The target is a bacterial carboxymuconolactone decarboxylase-like domain-containing protein, with the sequence: MSYESDEKKLKAGMEVVEKLKFLSHAGSAISDDFRQHTIETLFGGVWTRPGLEIEERSLITVASLISLNRENELRLHFRGARNLGFSKEKLEEIIFHLAHYAGWPNSVTASNVLDSVWKEMDEEESKT

The starting binder is an antibody Fv, with the sequences: VH: EVQLVESGGGLVQPGGSLKLSCAASGFTFSDYFINWVRQAPGKGLEWVARINNESFFYDTYYADSVKDRFTISRDDSKNTAYLQMNNLKTEDTAVYYCARMKGYSDASLDYWGQGTLVTVSS VL: QTVVTQEPSLTVSPGGTVTLTCGSSTGAVEDDDNPNWVQQKPGQAPRGLIGSTSKRLSGTPARFSGSLLGGKAALTLSGVQPEDEAEYYCLLLRVYNAVFGGGTKLTVL

Backbone model:
């Protein structure tokens, strides 16, 4: 096998991804091997580590993506945060806080992205 | 109230093709993975294939014995999964069952259909 | 290629206790192999009993319990009833594949 899988990390990563529920919203351009590697090492190897809860890891990730102005990835992680139980109001407070550390333009962008994601998910949830 | 109903079985010659259906009701089909399992006459159960849900890109997995000959698919708007069987062999003769699986966090085959018979014979 | 091994047959008296085992050729069976137990009575479709090692599925009587024992998955029936006479399959559900054992025919005398 040209790519060697760690089955335990892969299973653990799949369980994390199942909670975040954003993988189908990611772009499809990355290779299958890169996707599997991401699931195993990032979600199975890092997001599962003791010391931070999954919600804390989601929060840190959102804060980093806002600060780096990574809109595409921020859309995914706002969706993930909502699926973990974060309210829009809490994420708005995070954005307000980060305007003072990461800059006003990044926070305005994050506000627009948050509103867009919330509208999309509200629409998805209203369908039967 | 959960139901899975297989159909499309029948008699087919070796080398032929057949498409099975698994119609689901009583649950949110799009949340579940679907597995096909078969049982040859007088034999045990053999896992055949699985299709994941949209959250996992509808990824598909196959037993080595059917790889490249069978294709699993689903249509969430019709609450139905399918098994396209090509280049059938006599050893594919079996009752074919579908079973649901909630996902990776709850990996259990909790509800099964009643099966559909496929006979591959000249 | 994984081979899942079960006892071919076991016999138990009504009211007795029996344990069915499920071993893997690739090593010890662990929770991340997601062992399932499936019951099939003659002329009937299979029915899920236990998933995720020890989780009783809908309609599974309390006398059925699942566990890991000595590197194998185990199905223990306590207070066996005549209607428990059936074939019991172990299934290991992995991320990319799944493998059934050969089944254990349980006879209740």
């Amino acid at each position: 096998m040209s790519y060697e899988s760690d089955e335990k990390k892969l299973k653990a990563g799949m369980e994390v991804v199942e909670k975040l529920k954003f993988l189908s919203h990611a772009g499809s351009a990355i290779s299958d091997d890169f996707r599997q590697h991401t699931i195993e090492t990032l979600f199975g190897g890092v997001w599962t580590r003791p010391g931070l809860e999954i919600e804390e890891r989601s929060l840190i990730t959102v804060a980093s993506l806002i600060s780096l102005n990574r809109e595409n990835e921020l859309r995914l992680h706002f969706r993930g945060a909502r699926n973990l139980g974060f309210s829009k109001e809490k994420l708005e407070e995070i954005i307000f806080h980060l305007a003072h550390y990461a800059g006003w333009p990044n926070s305005v962008t994050a506000s627009n992205v948050l509103d867009s994601v919330w509208k999309e998910m509200d629409e998805e949830e209203s369908k039967t | 109230e959960v139901q899975l109903v297989e159909s499309g079985g029948g008699l087919v010659q070796p080398g032929g093709s057949l498409k099975l259906s698994c119609a689901a009701s009583g649950f949110t089909f799009s949340d579940y993975f679907i597995n096909w399992v078969r049982q040859a006459p007088g034999k045990g159960l053999e896992w055949v294939a699985r299709i994941n849900n949209e959250s996992f890109f509808y990824d598909t997995y196959y037993a080595d014995s059917v790889k490249d000959r069978f294709t699993i698919s689903r249509d969430d708007s019709k609450n139905t999964a399918y098994l396209q069987m090509n280049n059938l062999k006599t050893e594919d003769t079996a009752v074919y069952y579908c079973a649901r699986m909630k996902g990776y966090s709850d990996a259990s085959l909790d509800y099964w259909g009643q099966g559909t018979l496929v006979t591959v014979s000249s | 290629q994984t081979v899942v091994t079960q006892e071919p047959s076991l016999t138990v008296s009504p009211g007795g206790t029996v344990t069915l085992t499920c071993g893997s050729s690739t090593g010890a069976v662990e929770d991340d192999d997601n062992p399932n137990w499936v019951q099939q009575k003659p002329g009937q479709a299979p029915r899920g009993l236990i998933g995720s090692t020890s989780k009783r599925l809908s309609g599974t009587p309390a006398r059925f319990s699942g566990s890991l024992l000595g590197g194998k998955a185990a199905l223990t029936l306590s207070g066996v009833q005549p209607e428990d006479e059936a074939e019991y399959y172990c299934l290991l559900l992995r991320v990319y594949n799944a493998v059934f054992g050969g089944g254990t025919k349980l006879t209740v005398l």

The site is mostly helical, and its hydrophobic residues, including Leu10, Met14 and Leu23, lie among charged ones such as Lys8, Lys11, Glu18 and Arg35. Binder residues are marked heavy or light, and all others belong to the target. Numbering is sequential along each chain and follows no antibody scheme. At the start, CDR-H2 covers Met14, Leu23 and Arg35, CDR-H3 hydrogen-bonds to Glu18, and CDR-L1 and CDR-L3 meet the region around Lys11. All structures and outcomes are computed estimates of the interface, untested by experiment.

The first mutant changes light asparagine 34 to glycine, and predicted binding is unchanged. This CDR-L1 asparagine only grazes Lys11, and glycine makes no lasting contact, so the amide appears to contribute little. The starting design remains the running best.

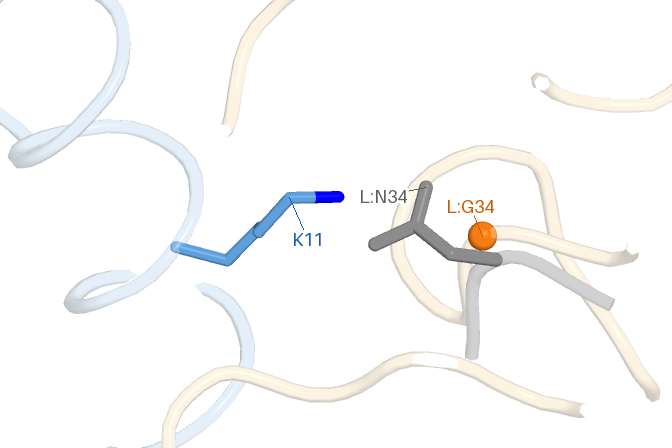
Light asparagine 34 to glycine is shown beside target Lys11, with the old side chain in gray, the new in orange and the target in blue. Only one of the repeated predictions is pictured each time, with dashes for its possible hydrogen bonds; a bond that most other predictions lack is treated as absent in the text.

Changing heavy phenylalanine 57 to tyrosine is predicted to destabilize the complex, and the change is dropped. The phenylalanine, in CDR-H2, rests against Leu23, Ser24 and Arg35. An added hydroxyl may be hard to accommodate there, although the mutant cannot be placed reliably enough to tell.

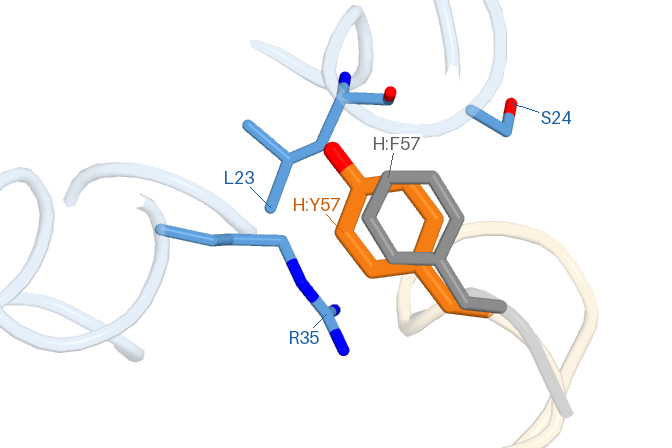
Heavy phenylalanine 57 to tyrosine is overlaid on the earlier pose, with target Leu23, Ser24 and Arg35.

A mutant combining heavy serine 105 to aspartate, light arginine 94 to histidine and light valine 95 to histidine comes out behind in the prediction and is set aside. In the running best, heavy Ser105 hydrogen-bonds to Glu18, light Arg94 brushes Glu7, and light Val95 lies against Leu10, Lys11 and Met14. The new arrangement is uncertain. An acid near Glu18 or a bulky polar ring in the valine's place could each be costly, but their effects cannot be separated.

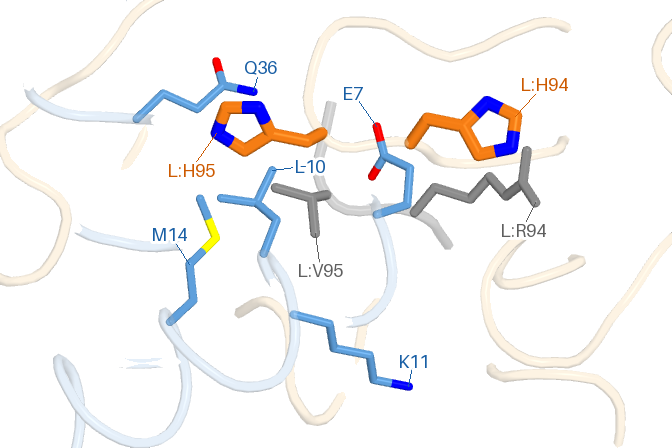
Light valine 95 to histidine and light arginine 94 to histidine appear with target Glu7, Leu10, Lys11, Met14 and Gln36.

With heavy serine 55 changed to isoleucine, predicted binding is greatly improved. The serine, in CDR-H2, scarcely reaches Ser24, whereas isoleucine packs against Lys21. Lysine carries a long hydrocarbon stem beneath its charge, which plausibly suits a branched nonpolar neighbor. Light Asp32 loses its contact with Lys8, apparently an affordable loss. This mutant becomes the running best.

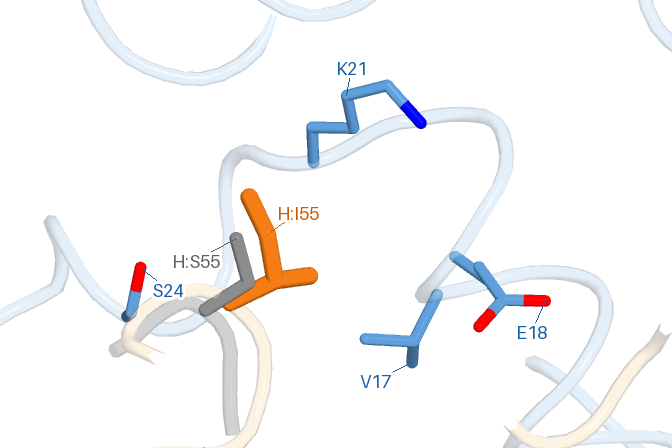
Heavy serine 55 to isoleucine is shown with target Val17, Glu18, Lys21 and Ser24.

Together, heavy phenylalanine 56 to arginine, heavy tyrosine 104 to glutamine and light valine 95 to lysine sharply reduce predicted binding, and none is kept. Heavy Phe56 covers Met14, Val17 and Glu18, heavy Tyr104 meets Met14 and forms a backbone hydrogen bond with Glu18, and light Val95 contacts Leu10 and Lys11. No dependable structure emerges for the mutant. Replacing so much nonpolar surface with flexible polar side chains probably undermines the center of the interface.

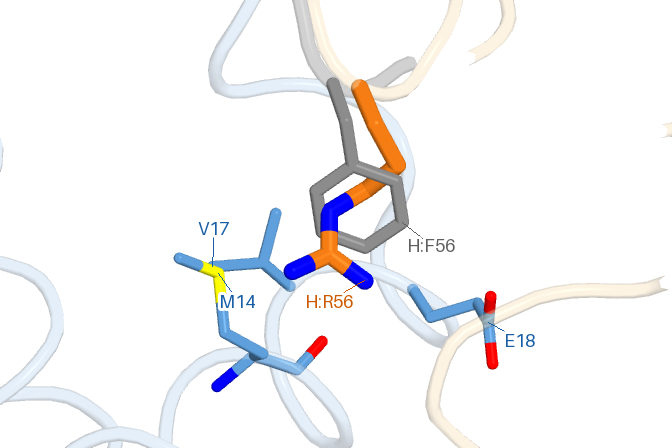
Heavy phenylalanine 56 to arginine is overlaid on the earlier pose, with target Met14, Val17 and Glu18.

Heavy phenylalanine 57 to tyrosine, now made alongside heavy Ile55, again comes out behind in the prediction and is not retained. Here the tyrosine keeps Ser24 and Arg35 but loses Leu23. This suggests that the hydroxyl shifts the ring away from its hydrophobic partner.

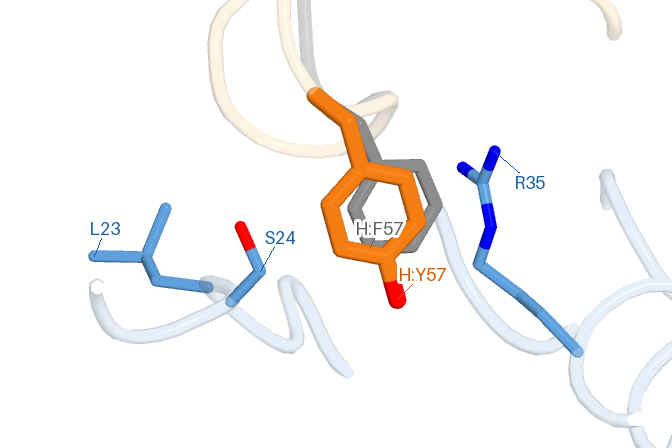
Heavy phenylalanine 57 to tyrosine appears beside target Leu23, Ser24 and Arg35.

Light asparagine 34 to glycine is also repeated in this background, and makes no appreciable difference to predicted binding. Once more only a glancing contact with Lys11 disappears, and the running best stands.

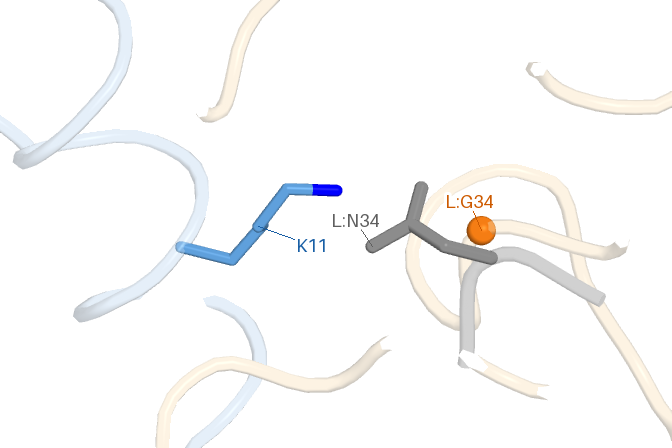
Light asparagine 34 to glycine is shown with target Lys11.

Changing heavy lysine 102 to arginine, in CDR-H3, leaves the prediction level. Both side chains are positive and both only skim Glu18, so the guanidinium group seems to offer nothing extra at this peripheral position. The lysine stays.

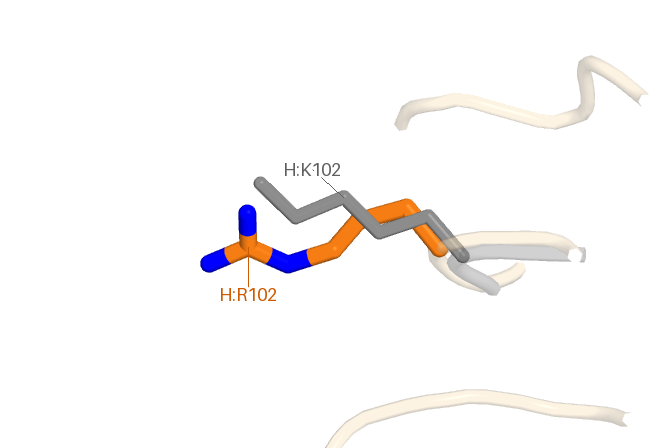
Heavy lysine 102 to arginine is shown, with no target residue near enough to draw.

The next mutant carries heavy phenylalanine 56 to tyrosine, light asparagine 34 to serine and light tyrosine 96 to phenylalanine, and is predicted to destabilize the complex severely. Its position on the target is unresolved, leaving only the old contacts as a guide. It adds a hydroxyl to the ring covering Met14, Val17 and Glu18, and removes one from light Tyr96, which touches Leu10 and hydrogen-bonds to Gln36. Either seems a likelier cause than the serine near Lys11, where even glycine is tolerated. The changes are discarded.

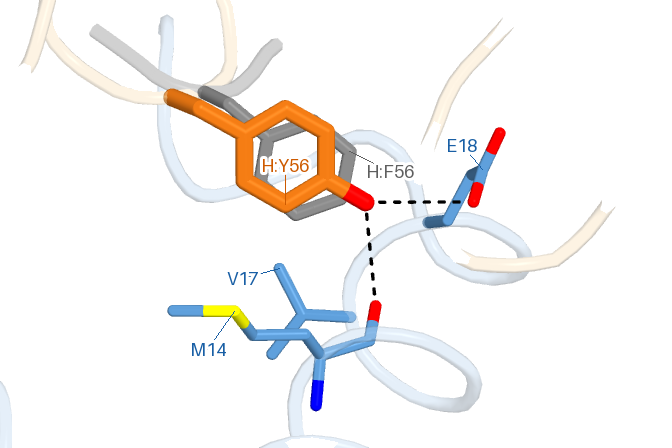
Heavy phenylalanine 56 to tyrosine appears with target Met14, Val17 and Glu18.

A mutant combining heavy leucine 109 to phenylalanine, light glutamate 30 to aspartate and light asparagine 34 to glutamate comes out ahead in the prediction. Where asparagine hardly reaches Lys11, light Glu34 packs against it and forms a salt bridge, despite the like charge of nearby Glu15. Light Asp30 preserves the salt bridge to Lys8 with a shorter side chain, and neither residue at heavy position 109 steadily contacts the target. Elsewhere, heavy Tyr104 gains contact with Lys11, and light Val95 gains a backbone hydrogen bond with Glu7. The new charge pair is an attractive explanation, but no mutant isolates it. All three changes enter the running best.

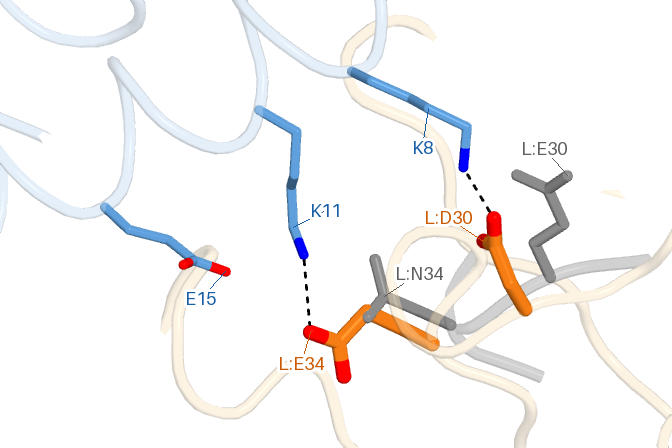
Light asparagine 34 to glutamate and light glutamate 30 to aspartate are shown with target Lys8, Lys11 and Glu15.

Changing heavy phenylalanine 56 to leucine is predicted to stabilize the complex, and the change is carried forward. Leucine holds Met14 and Glu18 while giving up Val17. Around it, heavy Phe57 now reaches Ile39, heavy Tyr104 trades packing on Lys11 for Glu18, and light Tyr96 meets Glu7. A smaller side chain that is still hydrophobic may allow the surrounding loops to settle more closely.

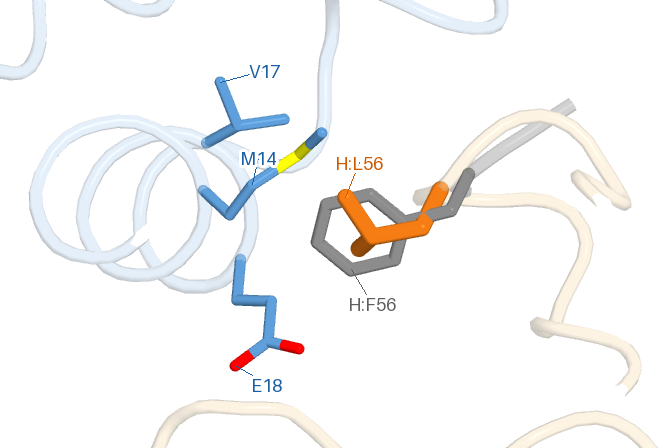
Heavy phenylalanine 56 to leucine appears with target Met14, Val17 and Glu18.

When heavy leucine 56 to arginine, heavy phenylalanine 57 to tyrosine and heavy tyrosine 104 to asparagine are combined, predicted binding is greatly reduced. The original residues jointly cover Met14, Glu18, Leu23, Ser24, Arg35 and Ile39, and their replacements cannot be located with confidence. The tyrosine is unfavorable by itself, and losing the nonpolar cover over Met14 probably adds to the cost. The running best is retained.

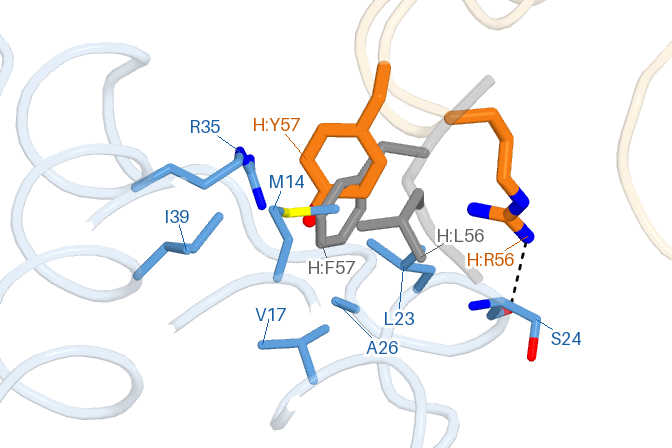
Heavy phenylalanine 57 to tyrosine and heavy leucine 56 to arginine are shown with target residues including Met14, Leu23, Arg35 and Ile39.

Heavy phenylalanine 33 to tryptophan, heavy isoleucine 55 to proline and heavy leucine 56 to phenylalanine together fall far behind in the prediction and are dropped. The changes enlarge a CDR-H1 residue at the edge of Glu18, remove the isoleucine lying on Lys21 and reverse the favorable change over Met14. Proline may also distort CDR-H2, but the modelled complex is too uncertain to show this.

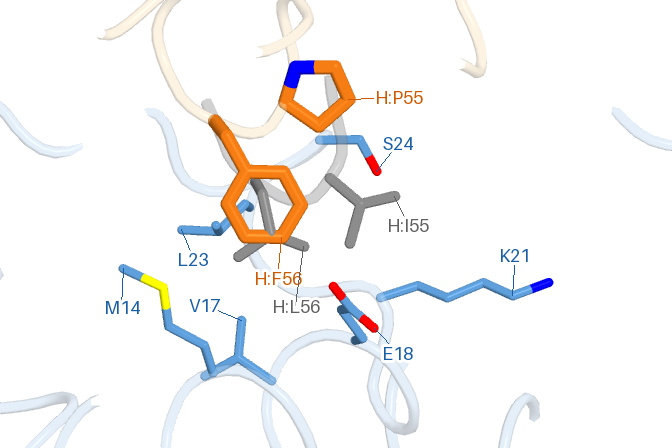
Heavy leucine 56 to phenylalanine and heavy isoleucine 55 to proline appear with target residues including Met14, Glu18 and Lys21.

With heavy phenylalanine 33 to arginine, light alanine 28 to aspartate and light tyrosine 96 to arginine, predicted binding is much reduced, so none is adopted. Light Arg96 keeps a hydrogen bond to Gln36 and forms a salt bridge with Glu7, but lacks the tyrosine's packing on Glu7 and Leu10. Heavy position 33 loses its faint contact with Glu18, and light position 28 remains unengaged. Heavy Phe57 gains Val17 and heavy Ser105 gains Glu15, yet heavy Leu56 leaves Met14 and heavy Ser105 loses its side-chain hydrogen bond to Glu18. The new salt bridge seems unable to offset this wider rearrangement.

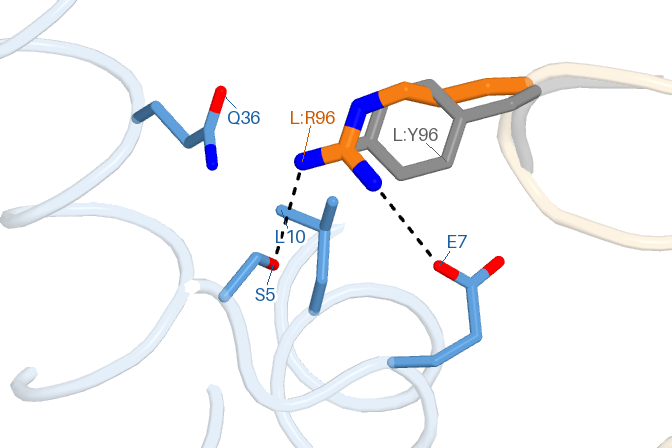
Light tyrosine 96 to arginine is shown with target Ser5, Glu7, Leu10 and Gln36.

Heavy serine 105 to histidine leaves predicted binding essentially unchanged. Histidine reproduces the backbone and side-chain hydrogen bonds to Glu18, suggesting that hydrogen bonding matters more than size at this CDR-H3 position. The running best keeps serine.

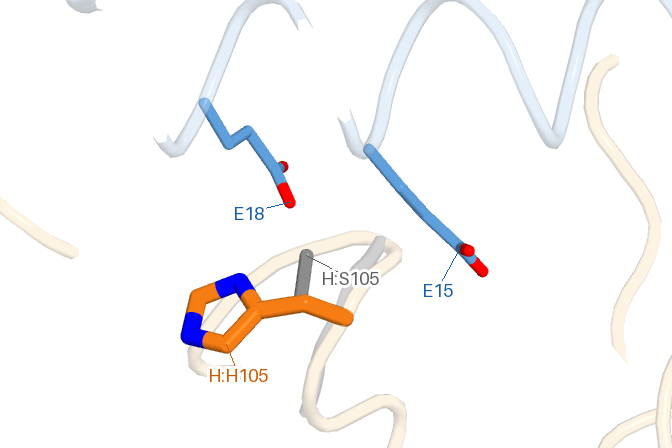
Heavy serine 105 to histidine appears beside target Glu15 and Glu18.

Combining heavy phenylalanine 33 to leucine, heavy aspartate 59 to asparagine and heavy serine 105 to aspartate is predicted to destabilize the complex, and the mutant is set aside. Heavy Leu33 falls short of Glu18, and neutralizing heavy Asp59 removes its salt bridge with Arg35. Heavy Asp105 retains only the backbone bond to Glu18 and presses against the similarly charged Glu15. These electrostatic costs probably outweigh the added packing of heavy Tyr104 on Lys11 and light Val95 on Met14, though their individual shares are unknown.

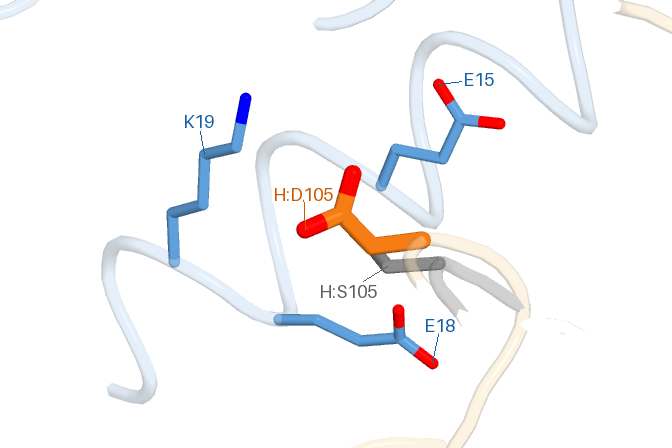
Heavy serine 105 to aspartate is shown with target Glu15, Glu18 and Lys19.

The best design overall carries heavy Ile55, Leu56 and Phe109 together with light Asp30 and Glu34. Its interface is modelled with confidence, and its predicted binding is greatly improved over the start.

Its sequences are: VH: EVQLVESGGGLVQPGGSLKLSCAASGFTFSDYFINWVRQAPGKGLEWVARINNEILFYDTYYADSVKDRFTISRDDSKNTAYLQMNNLKTEDTAVYYCARMKGYSDASFDYWGQGTLVTVSS VL: QTVVTQEPSLTVSPGGTVTLTCGSSTGAVDDDDEPNWVQQKPGQAPRGLIGSTSKRLSGTPARFSGSLLGGKAALTLSGVQPEDEAEYYCLLLRVYNAVFGGGTKLTVL

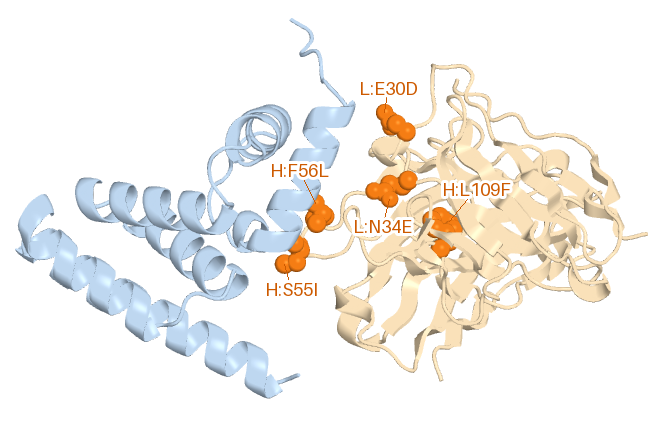
The whole final complex is shown with the target in pale blue, the binder in pale orange and the side chains that differ from the start as orange spheres.

Against this target, the predictions favor a hydrophobic CDR-H2 of well-matched size, with heavy Ile55 on Lys21, heavy Leu56 on Met14 and heavy Phe57 against Leu23 and Ile39. Single changes support each of these preferences. Glu18 appears to suit a neutral hydrogen-bond donor at heavy position 105, either serine or histidine. Combined changes suggest, less firmly, keeping heavy Tyr104 over Met14 and Glu18, light Val95 against Leu10 and Lys11, and light Tyr96 between Leu10 and Gln36. The favored models also place acids opposite the target's basic residues, pairing heavy Asp59 with Arg35, light Asp30 with Lys8 and light Glu34 with Lys11.

The predictions disfavor tyrosine at heavy position 57. On the evidence of combined changes alone, they also argue against proline at heavy position 55, an acid at heavy position 105 near Glu15 and Glu18, and charged or strongly polar replacements for the side chains covering Leu10 and Met14.